# Side-chain substitutions in a minibinder against mycothiol acetyltransferase

The starting design was a helical minibinder of 94 residues, set against loops and helices of mycothiol acetyltransferase from Cyanobacteriota.

Target sequence: MIDCSRIQFDEDKSKIDLLQLRELFNLTAFWAIDRRLEDLETAIDHSDPVVTVWNERQLIGFARATSDGIYRATIWDVIVHPDYQGAGLGRKLVETVLAHPRMNRVERVYLMTTNQQQFYQRIGFQNNAMTTMVLFNRYPEEFSYPAIEVKKKRSL

Starting binder: MKKLDKEIKKLEKIADEMEKSSKENGGRLSDEDLKLLLDILENNVFQKLMKALSKIPPKSEKERAEIEERKERVKAIFKKLRRVHDNHVEAINQ

In the binder's second helix, L41 touched target F30 and, with E42, made backbone hydrogen bonds to target N115. The third helix laid F46 against target N26, T28, A29, F30 and I33, while Q47, K51 and K55 reached the target loop bearing P82, D83 and Q85. The fourth helix ran from target D34, past W31, to F136.

All structures and binding outcomes here were computed, not measured. Each variant was compared with its parent, the best design up to that point.

## D86->M

With D86->M, binding was likely to be comparable to the parent's. Aspartate and methionine both rested against target F136, suggesting that this fourth-helix contact did not depend on charge. D86 was kept.

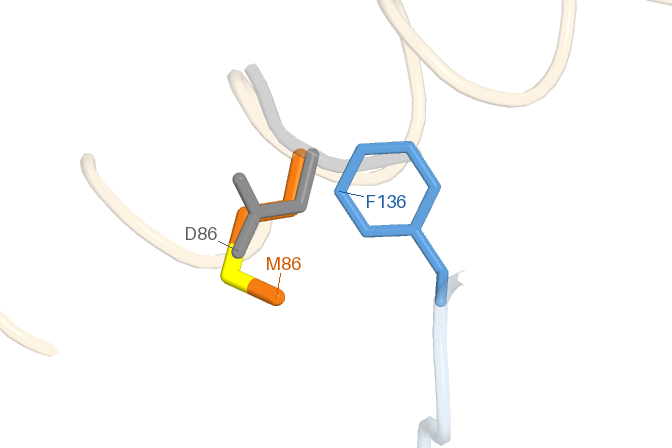
D86->M beside target F136, with the old side chain gray, the new one orange and the target blue. Here and below, any dashes link polar atoms that lie close in one sampled model; the discussion ignores those that don't recur across predictions.

## F46->Y and K79->Y

F46->Y and K79->Y were modeled together and appeared to leave binding about the same. Y46 kept the phenylalanine's contacts and added a hydrogen bond to the backbone of target N26. Y79 lost the salt bridge to target D34 and only grazed target I33. A gain may have offset a loss, and neither substitution was retained.

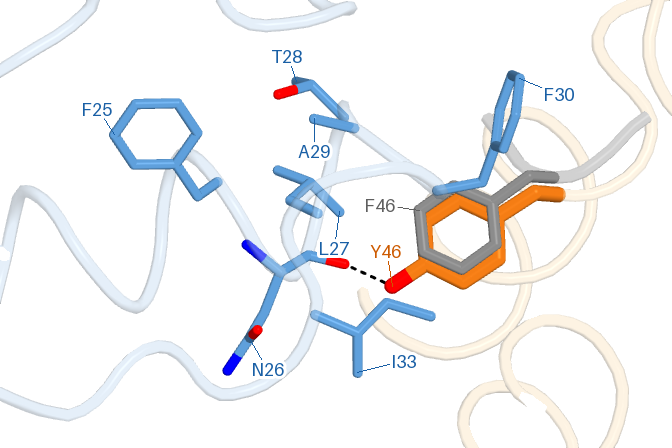
F46->Y among target N26, T28, A29, F30 and I33.

## Q47->Y

The computed result for Q47->Y was weaker binding. Glutamine had lain against target T28 and hydrogen-bonded to target Q85. A bulky ring may suit that site poorly, but the variant could not be placed reliably, so its contacts were unknown.

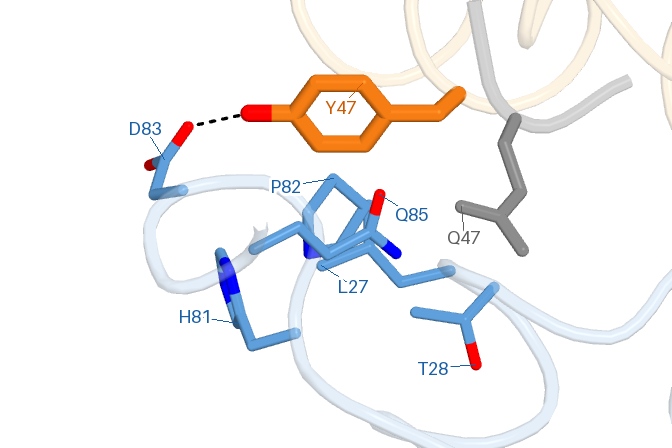
Q47->Y near target T28, P82 and Q85.

## F46->R

With F46->R included, the binder was expected to underperform the parent by a wide margin. No trustworthy arrangement of the complex emerged. The phenyl ring had covered the target patch around A29, F30 and I33, whose largely nonpolar surface would probably offer little to a charged side chain.

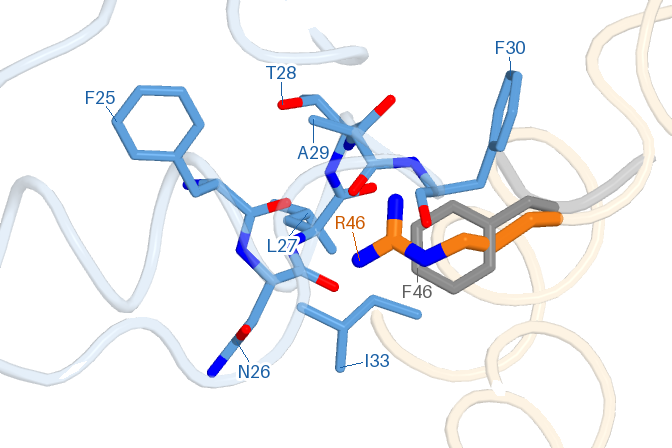
F46->R laid onto the parent's pose, beside target N26, F30 and I33.

## K75->R

K75->R presumably made the binder inferior to the parent in predicted binding. Lysine had touched target I33 and formed a salt bridge with target D34. Arginine preserves the charge, so shape may have mattered, but its placement was too uncertain to explain the loss.

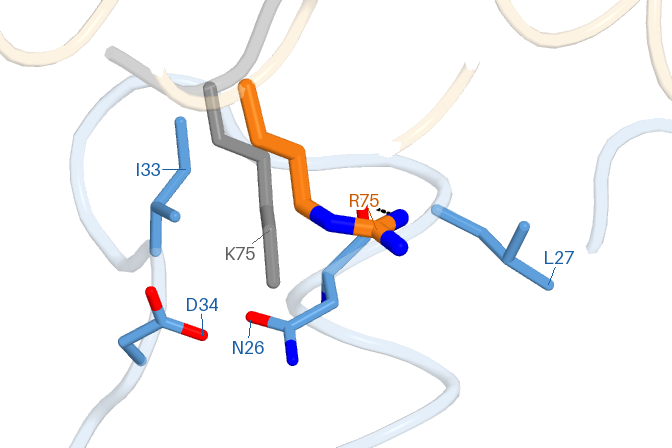
K75->R near target I33 and D34.

## F46->L

With F46->L, binding was likely to be far poorer, and the binder had no dependable pose. Leucine is hydrophobic but lacks a broad, flat face. Taken with the tyrosine and arginine variants, this suggested that the patch around target F30 favored an aromatic ring.

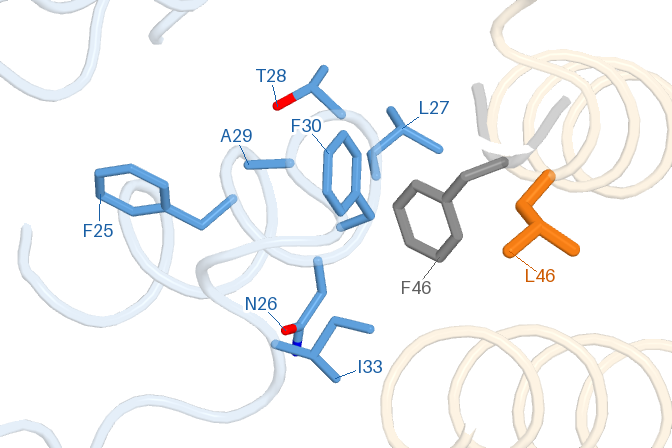
F46->L laid onto the parent's pose, beside target T28, F30 and I33.

## K51->Y

When K51->Y was modeled, it appeared to enhance binding greatly. Lysine had simply leaned on target P82, whereas tyrosine lay against both P82 and D83 and hydrogen-bonded to the latter. Aromatic rings pack well on proline, and a phenolic hydroxyl pairs well with aspartate, which may explain the gain. This variant became the parent.

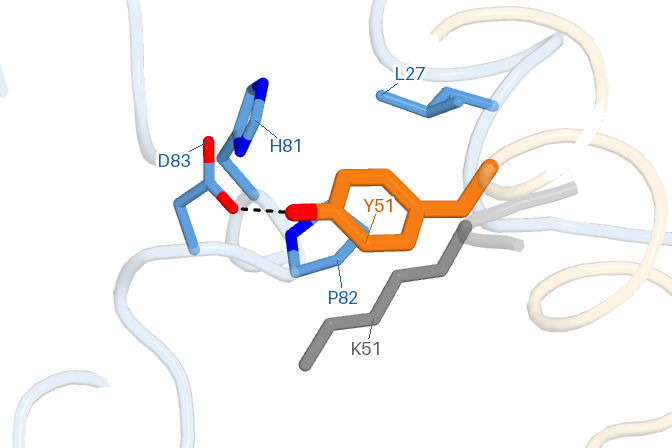
K51->Y beside target P82 and D83.

## E90->Y

Tighter binding was computed for E90->Y. In the parent, glutamate touched target F136 and formed a salt bridge with target R138. Tyrosine gave up the bridge but stayed against F136, where contact between rings was perhaps worth more than the ion pair. Y90 was carried forward with Y51.

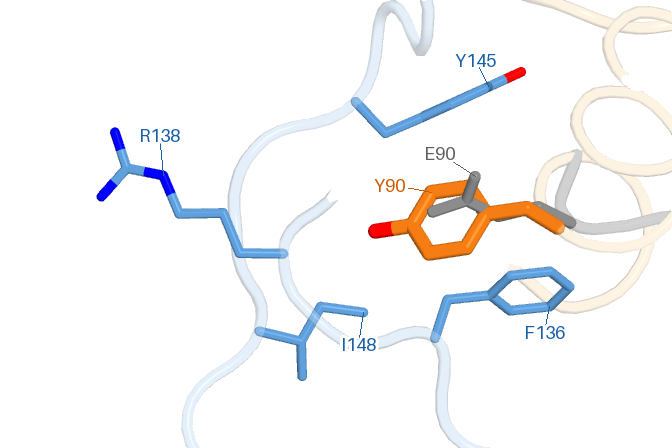
E90->Y near target F136 and R138.

## R82->N

Carrying R82->N, the binder was expected to fall short of the parent. Arginine had lain along target W31 and hydrogen-bonded to its backbone. The shorter asparagine bonded to the backbone of target F30 instead, and the lost tryptophan contact was a plausible cost. Binder E19 also came near the like charge of target E142.

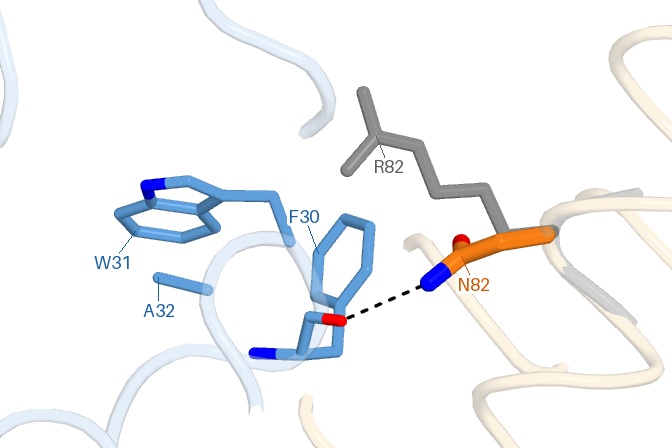
R82->N beside target F30 and W31.

## R82->L

In predicted binding, R82->L left the design inferior to the parent. Leucine settled against target F30 and the binder shifted. Like asparagine, it gave up both the packing and the hydrogen bond at target W31, and a nonpolar contact apparently did not compensate.

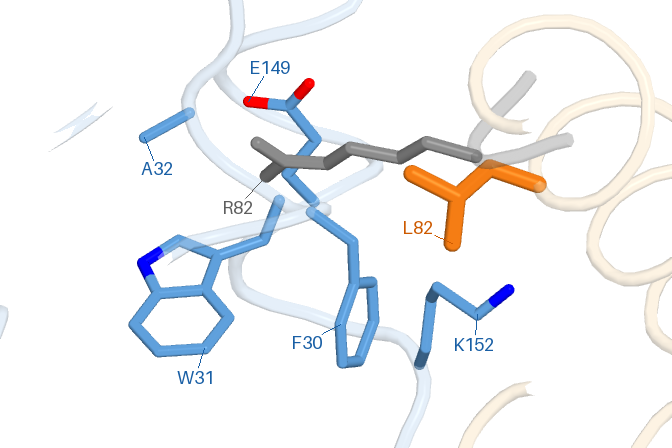
R82->L near target F30, W31 and A32.

## Q47->F

Once Q47->F was made, binding was likely to be far poorer. In this parent, glutamine touched target T28 and P82 and hydrogen-bonded to target Q85. Phenylalanine reached the same residues but could not form that bond, which pointed to a role for the polar amide.

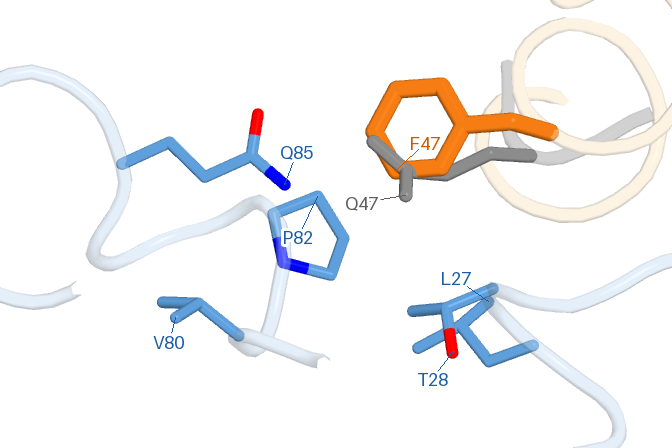
Q47->F among target T28, P82 and Q85.

## Q47->L and R82->K

Modeled as a pair, Q47->L and R82->K appeared to impair binding. Leucine kept target T28 but lost P82 and Q85, while lysine stayed on target W31 without bonding to its backbone. Each substitution removed a hydrogen bond, and either could have contributed.

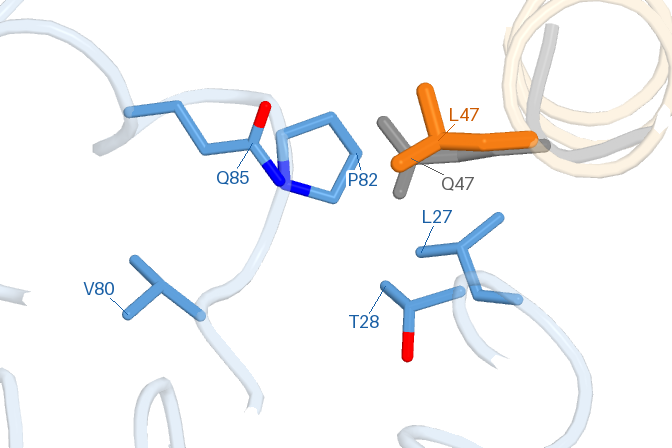
Q47->L near target T28, P82 and Q85.

## Y90->V

For Y90->V, the computation gave weaker binding. Valine still touched target F136, but its small, branched side chain probably covered less of that ring. Hydrophobicity alone did not seem to replace tyrosine here.

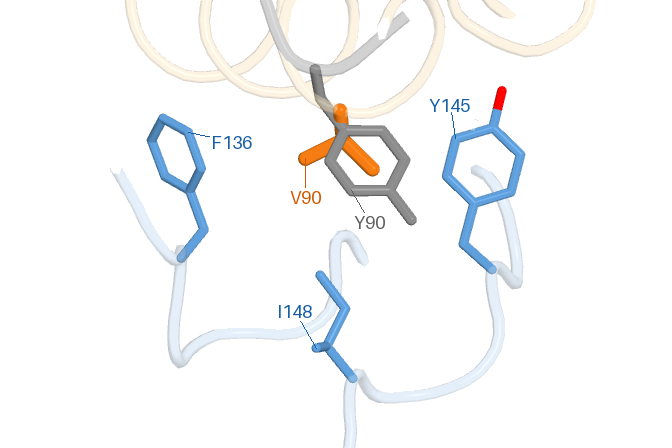
Y90->V near target F136, Y145 and I148.

## L41->R and R82->N

With both L41->R and R82->N included, the binder was predicted to outbind the parent. The parent's leucine had touched only target F30. In a shifted pose, arginine kept that contact, reached target T114 and made a backbone hydrogen bond to target N115, as L41 had in the starting design. N82 again exchanged target W31 for the backbone of F30.

Because R82->N alone had fared worse on the same parent, the benefit appeared to come from R41, perhaps through its longer reach, although it was never tested without N82. Both substitutions entered the new parent.

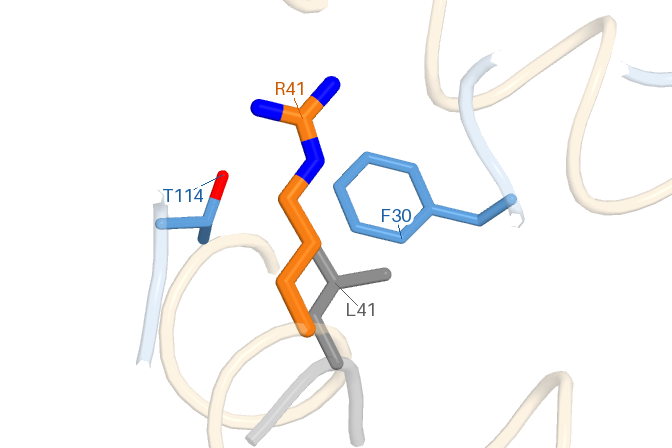
L41->R beside target F30 and T114.

## Q47->F with R41 and N82 in place

With Q47->F made in the new parent, binding was likely to be poorer. The ring once more met target T28, P82 and Q85 without the hydrogen bond to Q85. The preference for glutamine thus survived the change in pose.

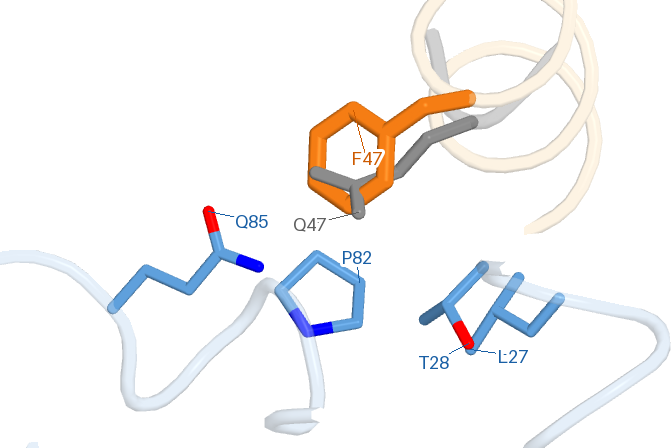
Q47->F beside target L27, T28, P82 and Q85.

## E42->L and K79->E

The modeled combination of E42->L and K79->E appeared to impair binding severely. L42 still touched target N115 but lost the backbone hydrogen bond. E79 stayed on target I33, but its reversed charge ended the salt bridge with target D34. The binder also moved, and its Q47 lost contact with target P82. The cost could not be assigned to either substitution alone.

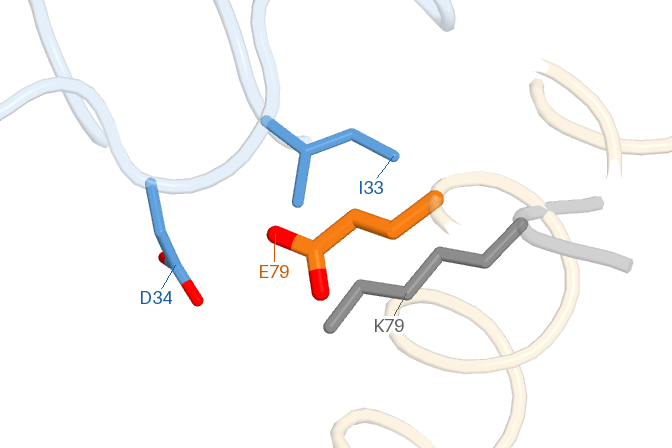
K79->E beside target I33 and D34.

## E42->D

Essentially unaltered binding was computed for E42->D. Aspartate preserved the charge and the contact with target N115 but lost the backbone hydrogen bond. That bond therefore seemed dispensable, and its loss was unlikely to explain the previous variant by itself. E42 was kept.

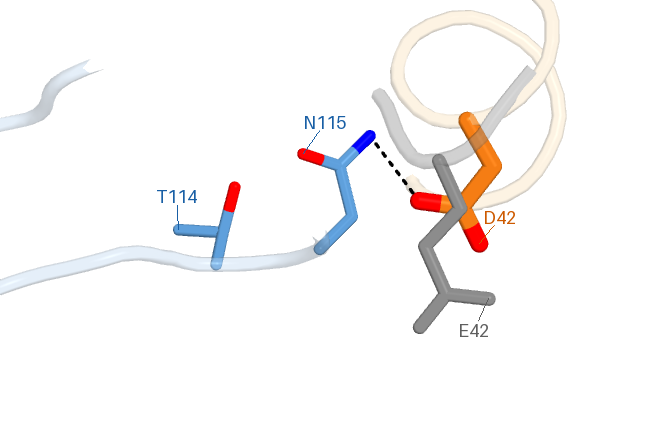
E42->D beside target T114 and N115.

## Q47->L

With Q47->L as its only change, the binder was expected to underperform the parent. Leucine touched target T28 but gave up the contact with target P82 and the hydrogen bond to Q85. Since leucine is close to glutamine in size, excess bulk seemed an incomplete explanation for the losses at this position.

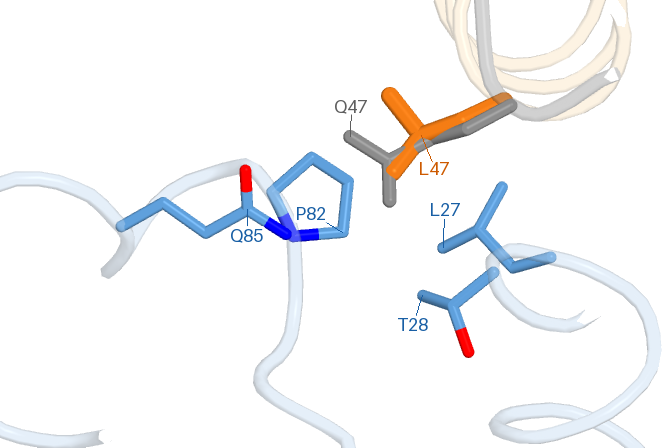
Q47->L beside target L27, T28, P82 and Q85.

## What the target favored

The best design carried L41->R, K51->Y, R82->N and E90->Y. It had a confidently modeled interface and was predicted to bind far better than the starting design.

Final binder: MKKLDKEIKKLEKIADEMEKSSKENGGRLSDEDLKLLLDIRENNVFQKLMYALSKIPPKSEKERAEIEERKERVKAIFKKLNRVHDNHVYAINQ

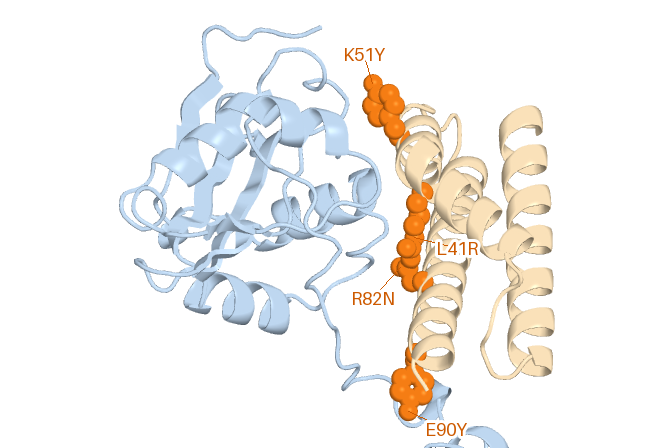
The final complex, with the target pale blue, the binder pale orange and the side chains that differ from the start as orange spheres.

The predictions favored aromatic side chains at three binder positions: 46 on the patch around target F30 and I33, 51 on target P82 and D83, and 90 against target F136 and, in the final complex, F143. Tyrosine suited position 51 especially well, probably because it combined packing with a hydrogen bond. Binder position 47 favored glutamine, bonded to target Q85, and position 41 favored arginine, reaching target T114, at least alongside N82. Lysines at binder positions 75 and 79 complemented target D34, while positions 42 and 86 tolerated aspartate and methionine, respectively.

The predictions weighed most heavily against removing the ring at binder position 46. They also disfavored aromatic residues or leucine at 47, arginine at 75, valine at 90, leucine at 42 combined with glutamate at 79, and asparagine or leucine at 82 while L41 remained.